# Nanobody replacements at the PqqD interface

The starting design was a 124-residue nanobody (VHH) modelled against coenzyme PQQ synthesis protein D (PqqD) from Victivallis vadensis. The structures and binding effects described here were computed, and none was measured.

Target sequence: MKPKLTVMFREEPDRTGFLFDMDSGASVVLNRTGCFLWKLLEAGTPPGELPGRLAEACGGALPPSAAAETEAFLNSLRQGGWIGE

Starting nanobody: QVQLQESGGGLVQAGGSLRLSCAASEHIFGLLAMGWFRQAPGKEREFVAAIRVEDGKTYYADSVKGRFTISRDNAKRTQYLQMSSLKPEDTAVYYCAALGPPPGGRRYDFRSYWGQGTQVTVSS

Predicted starting complex, target first:
């Protein structure tokens, strides 16, 4: 699972950000967690490792729903056309 | 209004090289990326290459990796596509693209800008 080649990411100083598809012109705003996860996807991190990496970044104090929220985020990326094959 | 202009297209023998240039008519504040797409007759437009302005990271379609190199000259508002080892299958109209906000646009109001295209023809 990896970003489409035409998708560009920009992070703001407050660690929110956005994605933009140069081909389609589509855009979406990402919150801080979304930006963190997106950067891991850009770096080639396997999706199964994402909840653990998020927990490490938060000192291990993630809510019990963190895995479900991670999967919902990944599904939203797929549905929005941000993921390549 | 920002306008992109391609140059450097033409006819070349298979195995040859061409360098495409794309210049922006004015500075694009907040420019995020520049790139190239191509469209052969009867086919859909396809991605070729892109360069991210922030860190210079480059992206290539698998069909051109190792043969094409994208680069950018920030001072001249120009990007380049060096094409080597050209094949007849590379024959297409090549379009320059840029990603950035319009003049006076809001922070998240990004647009794709497109050039008019330059023909590249690779003869066998």
């Amino acid at each position: 699972m990896k970003p489409k080649l035409t998708v560009m990411f920009r992070e703001e100083p407050d660690r929110t950000g956005f994605l933009f598809d140069m081909d389609s012109g589509a855009s979406v705003v990402l919150n801080r967690t979304g930006c963190f996860l997106w950067k891991l996807l850009e770096a080639g991190t396997p999706p199964g490792e994402l909840p653990g990496r998020l927990a490490e970044a938060c000192g291990g104090a993630l809510p019990p729903s963190a895995a479900a929220e991670t999967e919902a985020f990944l599904n939203s990326l797929r549905q929005g056309g941000w993921i390549g094959e | 209004q920002v306008q992109l202009q391609e140059s450097g297209g033409g006819l070349v023998q298979a195995g040859g090289s061409l360098r495409l240039s794309c210049a922006a008519s004015e500075h694009i504040f907040g420019l995020l990326a520049m790139g190239w797409f191509r469209q052969a007759p009867g086919k859909e437009r396809e991605f070729v290459a892109a360069i991210r302005v922030e860190d210079g990271k480059t992206y290539y379609a698998d069909s051109v990796k190792g043969r094409f190199t994208i680069s950018r000259d920030n001072a001249k508002r120009t990007q380049y596509l060096q094409m080597s080892s050209l094949k007849p299958e590379d024959t297409a109209v090549y379009y320059c693209a840029a990603l950035g906000p319009p003049p006076g646009g809001r922070r998240y109001d990004f647009r794709s800008y497109w050039g008019q295209g330059t023909q590249v023809t690779v003869s066998s």

Numbering is sequential along each chain, not by an antibody scheme. The binder's CDR1 lay on target strand residues M8 and R10, while CDR3 covered target F18 and F20 and formed a salt bridge from R107 to target E12. Framework residues F37, R45 and F47 met the target's loops at L5, T6, M22 and D23. Each round altered the baseline, the best binder up to that point.

## Round 1: L99→V/F110→M

The interaction between the target and the L99→V/F110→M variant was predicted to benefit. In CDR3, the shorter V99 traded target M8 for M22 while keeping F20. M110 stayed on target F18 and F20, where a flexible chain may fit better than a ring. Binder L31 gained a backbone hydrogen bond to target R10. The pair became the baseline.

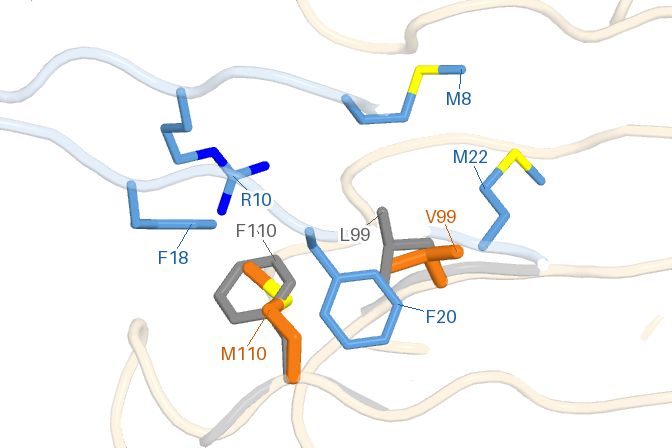
L99→V/F110→M, with old side chains in gray, new ones in orange, and target M8, R10, F18, F20 and M22 in blue. Throughout, dashed lines are the polar contacts of just the one model drawn; only those that persist from model to model count as bonds in the text.

## Round 2: Y59→D/Y108→H

In the Y59→D/Y108→H variant, the binder's predicted hold was about unchanged. CDR2 position 59 moved from target M8 to L5, and CDR3 position 108 left target E12 but kept F18. Binder R52 picked up target M8 and the V7 backbone, perhaps compensating. The baseline stayed.

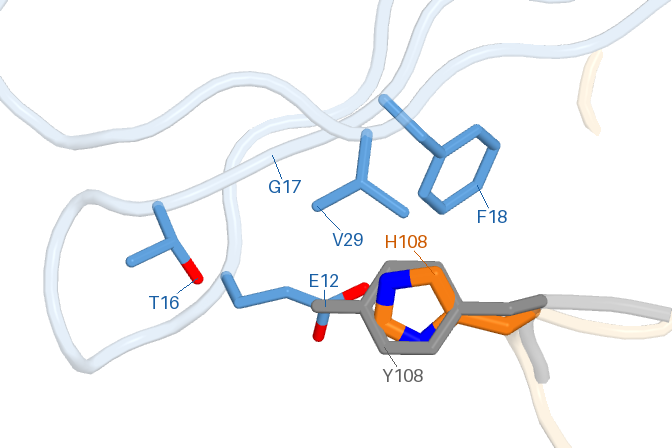
Y108→H near target E12, F18 and V29.

## Round 3: A50→G/R107→L

Upon A50→G/R107→L, the modelled complex formed far less readily. Uncharged L107 could not retain the salt bridge to target E12, a likely cost, and G50 gave up faint CDR2 contacts with target M8 and M22. The bond from binder L31 to target R10 also disappeared.

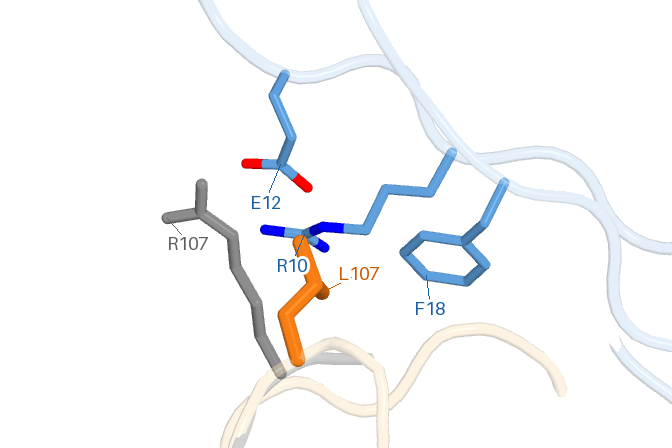
R107→L beside target R10, E12 and F18.

## Round 4: G35→Y/R107→K

G35→Y/R107→K was predicted to be unfavorable for binding. K107 preserved the salt bridge to target E12, though not the packing. In CDR1, Y35 reached target M8 and M22, but binder F37 and R45 lost target D23, suggesting that the added ring displaced its neighbours.

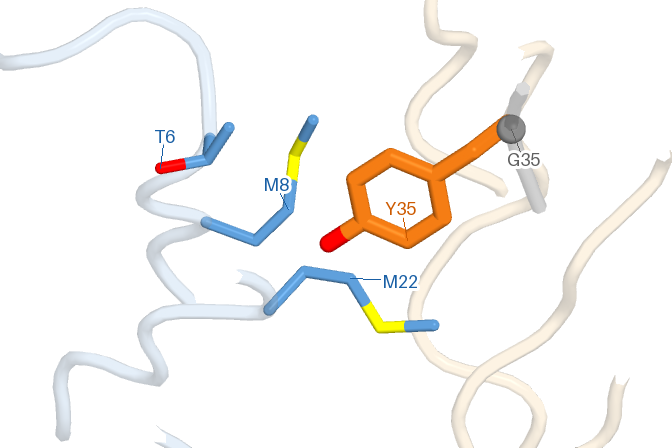
G35→Y among target T6, M8 and M22.

## Round 5: V99→Y/R107→I

The predictions suggested that V99→Y/R107→I bound far less strongly than the baseline. Y99 added a hydrogen bond to the target's M22 backbone, but binder S112 lost its own and the binder shifted. I107 only grazed target E12, again leaving that acid without its salt bridge.

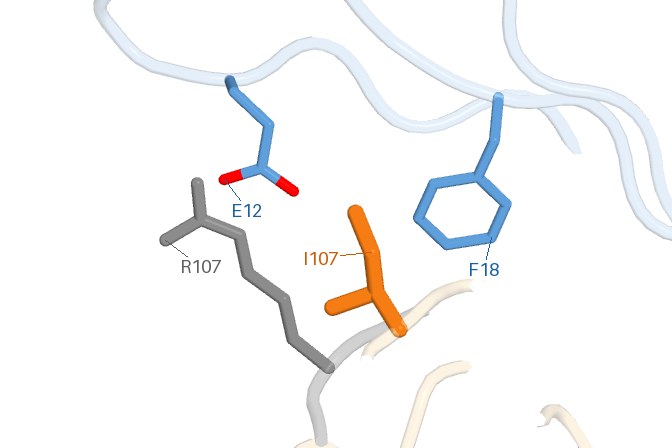
R107→I next to target E12 and F18.

## Round 6: L31→R/R52→G

The computed interaction suffered greatly with L31→R/R52→G. No reliable placement emerged, so the new contacts were unknown. In the baseline, L31 had bonded to target R10 and R52 had paired with E42 on a target helix. Adding positive charge near the former or removing it from the latter could have hurt.

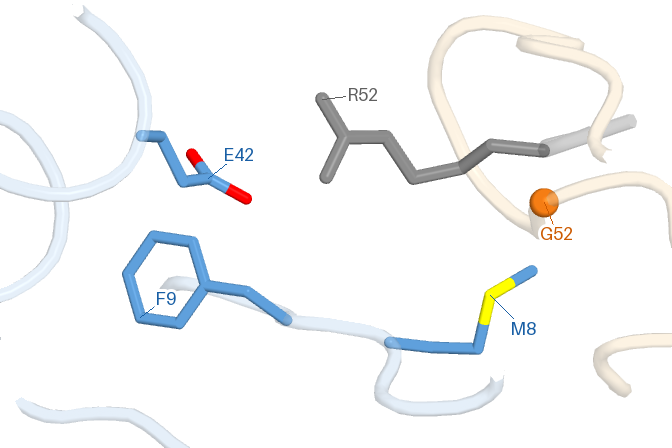
R52→G with target M8, F9 and E42.

## Round 7: L32→K/Y108→G/S112→V

In the L32→K/Y108→G/S112→V variant, the predicted hold was much weaker. K32 abandoned target M8 and put a positive charge beside target R10, a probable repulsion. CDR1 lost its backbone bonds to that arginine. G108 exchanged packing on target E12 and F18 for a backbone bond to S27, and V112 merely brushed target M22.

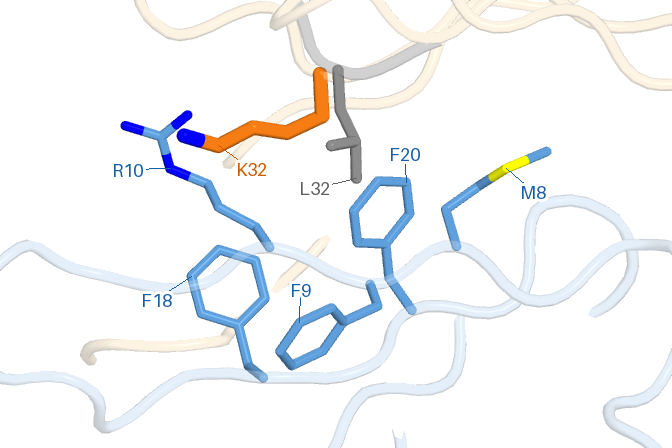
L32→K facing target M8, R10 and F20.

## Round 8: A33→V/R52→E

Upon A33→V/R52→E, the complex was expected to form less readily. Reversing the charge at 52 moved its salt bridge from target E42 to R10, and V33 added target M22. However, binder G30 and L31 lost their bonds to target R10 and L32 left target M8, so the new contacts apparently came at CDR1's expense.

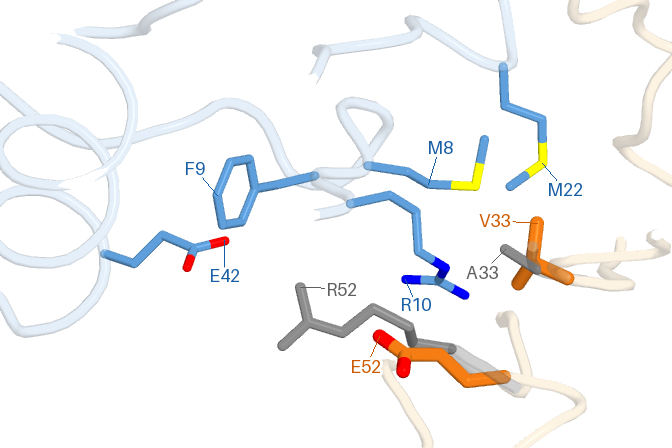
A33→V/R52→E with target M8, R10, M22 and E42.

## Round 9: L32→F/R111→P/S112→Y

L32→F/R111→P/S112→Y was highly unfavorable for predicted binding. F32 spread onto target F18 and F20, Y112 bonded to the target backbone at D21, M22 and G25, and P111 made no lasting contact. The broader coverage did not seem to offset losing CDR1's backbone bonds to target R10.

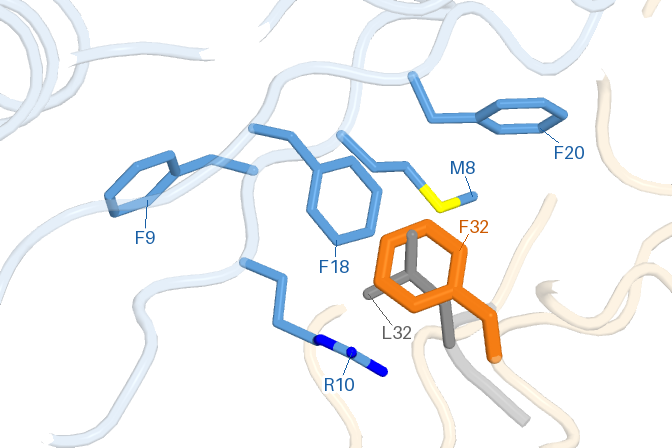
L32→F against target M8, R10, F18 and F20.

## Round 10: G30→M/L32→M/S112→V

It seemed from the models that G30→M/L32→M/S112→V bound less strongly than the baseline. M30 kept the backbone bond to target R10, M32 added target F9, and V112 traded a hydrogen bond to target M22 for packing on F20 and M22. These contacts did not clearly explain the decline.

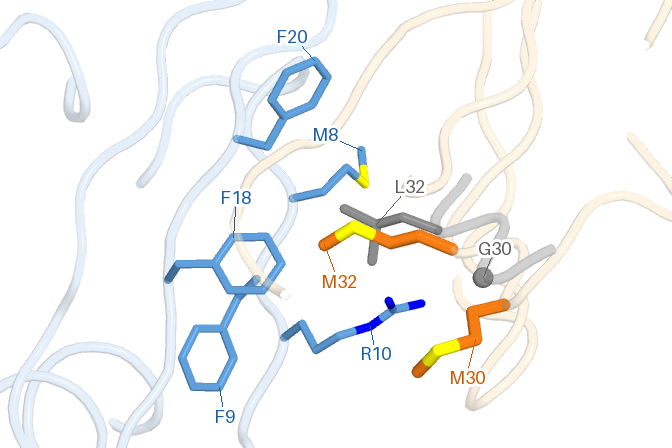
G30→M/L32→M near target M8, F9 and R10.

## Round 11: G35→F/Y108→W/S112→G

The modelled interaction suffered heavily with G35→F/Y108→W/S112→G. The binder could not be placed with confidence. As in round 4, a ring had replaced the glycine near target M22. Crowding there was plausible, but could not be separated from the two CDR3 changes.

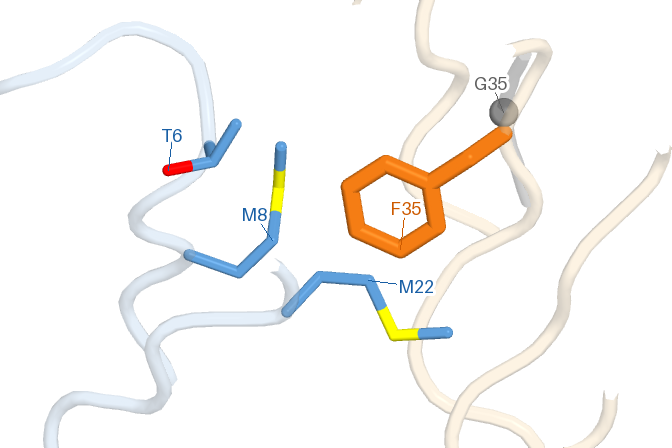
G35→F with target T6, M8 and M22.

## Round 12: I28→T/V99→L/M110→F

In the I28→T/V99→L/M110→F variant, the computed hold was weaker. Position 28 made no stable target contact either way. The other replacements undid round 1 and still covered target F18, F20 and M22, but CDR1 lost its backbone bonds to target R10. The larger CDR3 side chains may have changed how that loop sat.

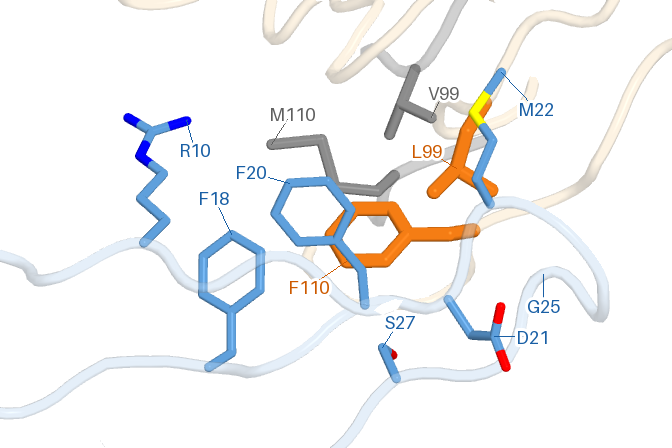
V99→L/M110→F over target F18, F20, M22 and S27.

## Round 13: L32→F/V99→L

Upon L32→F/V99→L, the predicted complex formed much less readily. F32 touched target M8 and R10 as leucine had, while L99 swung from target M22 to M8. CDR1's bonds to target R10 vanished, as with F32 in round 9, and so did the bridge from binder R52 to target E42. Excess bulk near target M8 was a possible cause.

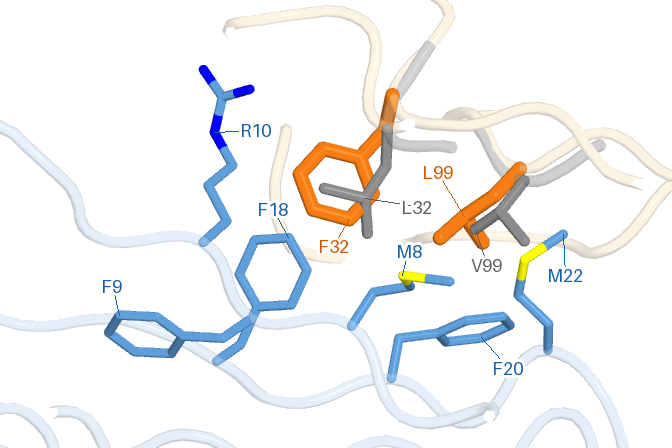
L32→F/V99→L around target M8, R10, F20 and M22.

## Round 14: M34→L/G35→L

M34→L/G35→L was computed to be very unfavorable for binding. Both original residues had only skimmed target M22, and the variant found no dependable position. Every enlargement of G35 had now accompanied a decline, hinting at limited room, though none was tested alone.

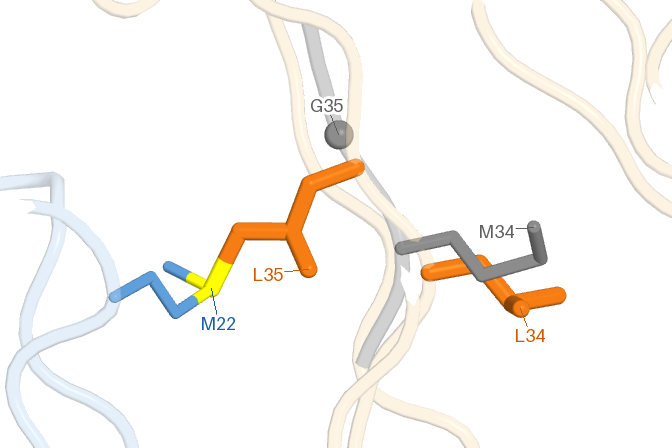
M34→L/G35→L beside target M22.

## Round 15: A33→T/M110→L

The A33→T/M110→L variant appeared in the models to bind far less strongly than the baseline. T33 added target M22, but L110 kept only target F20, perhaps lacking methionine's reach to F18. Binder L31 and R52 also lost their links to target R10 and E42, respectively.

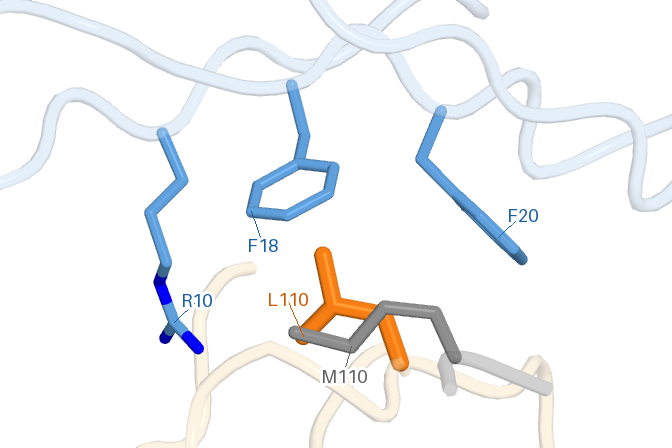
M110→L near target R10, F18 and F20.

## Round 16: K57→R/Y59→H/A97→V

The interaction with the target was predicted to benefit from K57→R/Y59→H/A97→V. Where lysine had hardly reached target E42, R57 packed on it and hydrogen-bonded to its backbone. H59 kept target M8 and added packing and a backbone bond at L5, while V97 in CDR3 closed on target M22. Any of these could have helped, and all three entered the baseline.

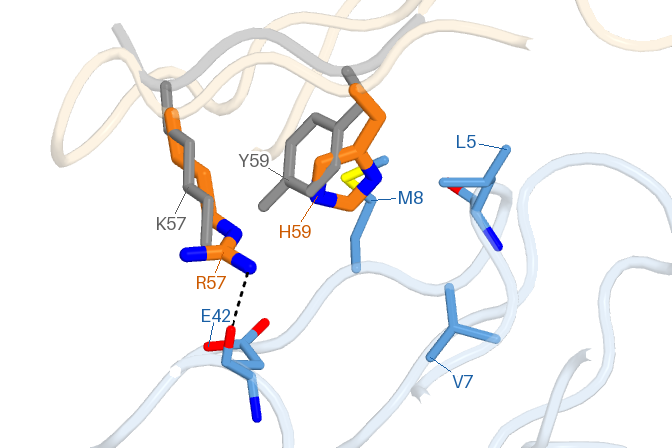
K57→R/Y59→H with target L5, M8 and E42.

## Round 17: L32→S/E54→D

In the L32→S/E54→D variant, the expected hold was far weaker. S32 hydrogen-bonded to target R10 but gave up leucine's packing on M8 and R10, probably a poor trade, and binder L31 lost its backbone bond there. Position 54 in CDR2 remained marginal, while binder R57 swapped its hydrogen bond to target E42 for a salt bridge.

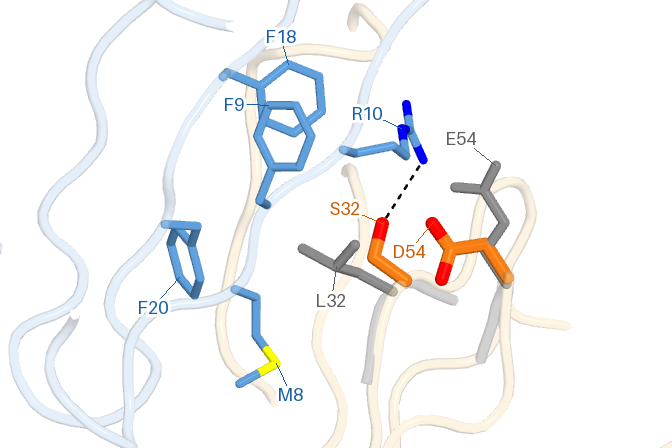
L32→S/E54→D beside target M8, F9 and R10.

## Round 18: Y108→R/S112→V

Upon Y108→R/S112→V, the modelled complex formed more readily. R108 packed on target F18 as tyrosine had, a contact that suits arginine's flat, charged tip. V112 replaced a hydrogen bond to target M22 with nonpolar packing on F20 and M22, although binder V97 lost that methionine. V112 had also appeared in two declines, so its own contribution was uncertain. Both replacements were kept.

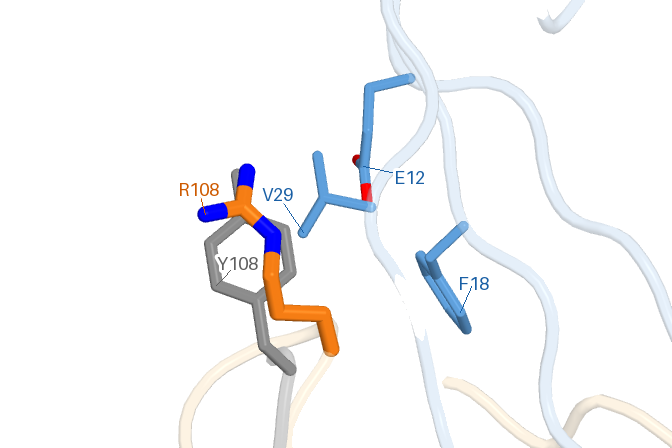
Y108→R near target E12, F18 and V29.

## What the predictions favored

The best design combined rounds 1, 16 and 18, carrying K57→R/Y59→H/A97→V/L99→V/Y108→R/F110→M/S112→V, and was predicted with a confident interface to bind far better than the start.

Final nanobody: QVQLQESGGGLVQAGGSLRLSCAASEHIFGLLAMGWFRQAPGKEREFVAAIRVEDGRTHYADSVKGRFTISRDNAKRTQYLQMSSLKPEDTAVYYCVAVGPPPGGRRRDMRVYWGQGTQVTVSS

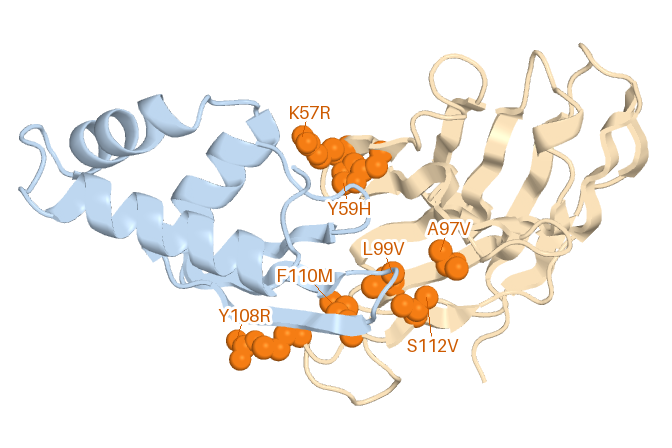
The final complex, with the target in pale blue, the binder in pale orange and side chains differing from the start as orange spheres.

The predictions favored moderately sized nonpolar side chains on the target's hydrophobic strand face: binder L32 and A33 on target M8, V99 and V112 on target F20 and M22, and M110 on target F18 and F20. Binder position 108 could cover target F18 with tyrosine, histidine or arginine. Framework F37 and F47 covered the target's loops.

Around this patch, the models favored arginines at binder 107 for target E12 and at 52 and 57 for target E42, with H59 at target L5. Backbone bonds from binder G30 and L31 to target R10 were often missing in poorer variants.

Because replacements always came in groups, the cautions were inferences. The predictions argued against enlarging binder A33 or G35, putting charged, small polar or aromatic residues at 32, and removing the positive charge at 52 or 107. Extra contacts generally did not pay when CDR1 lost its grip on target R10.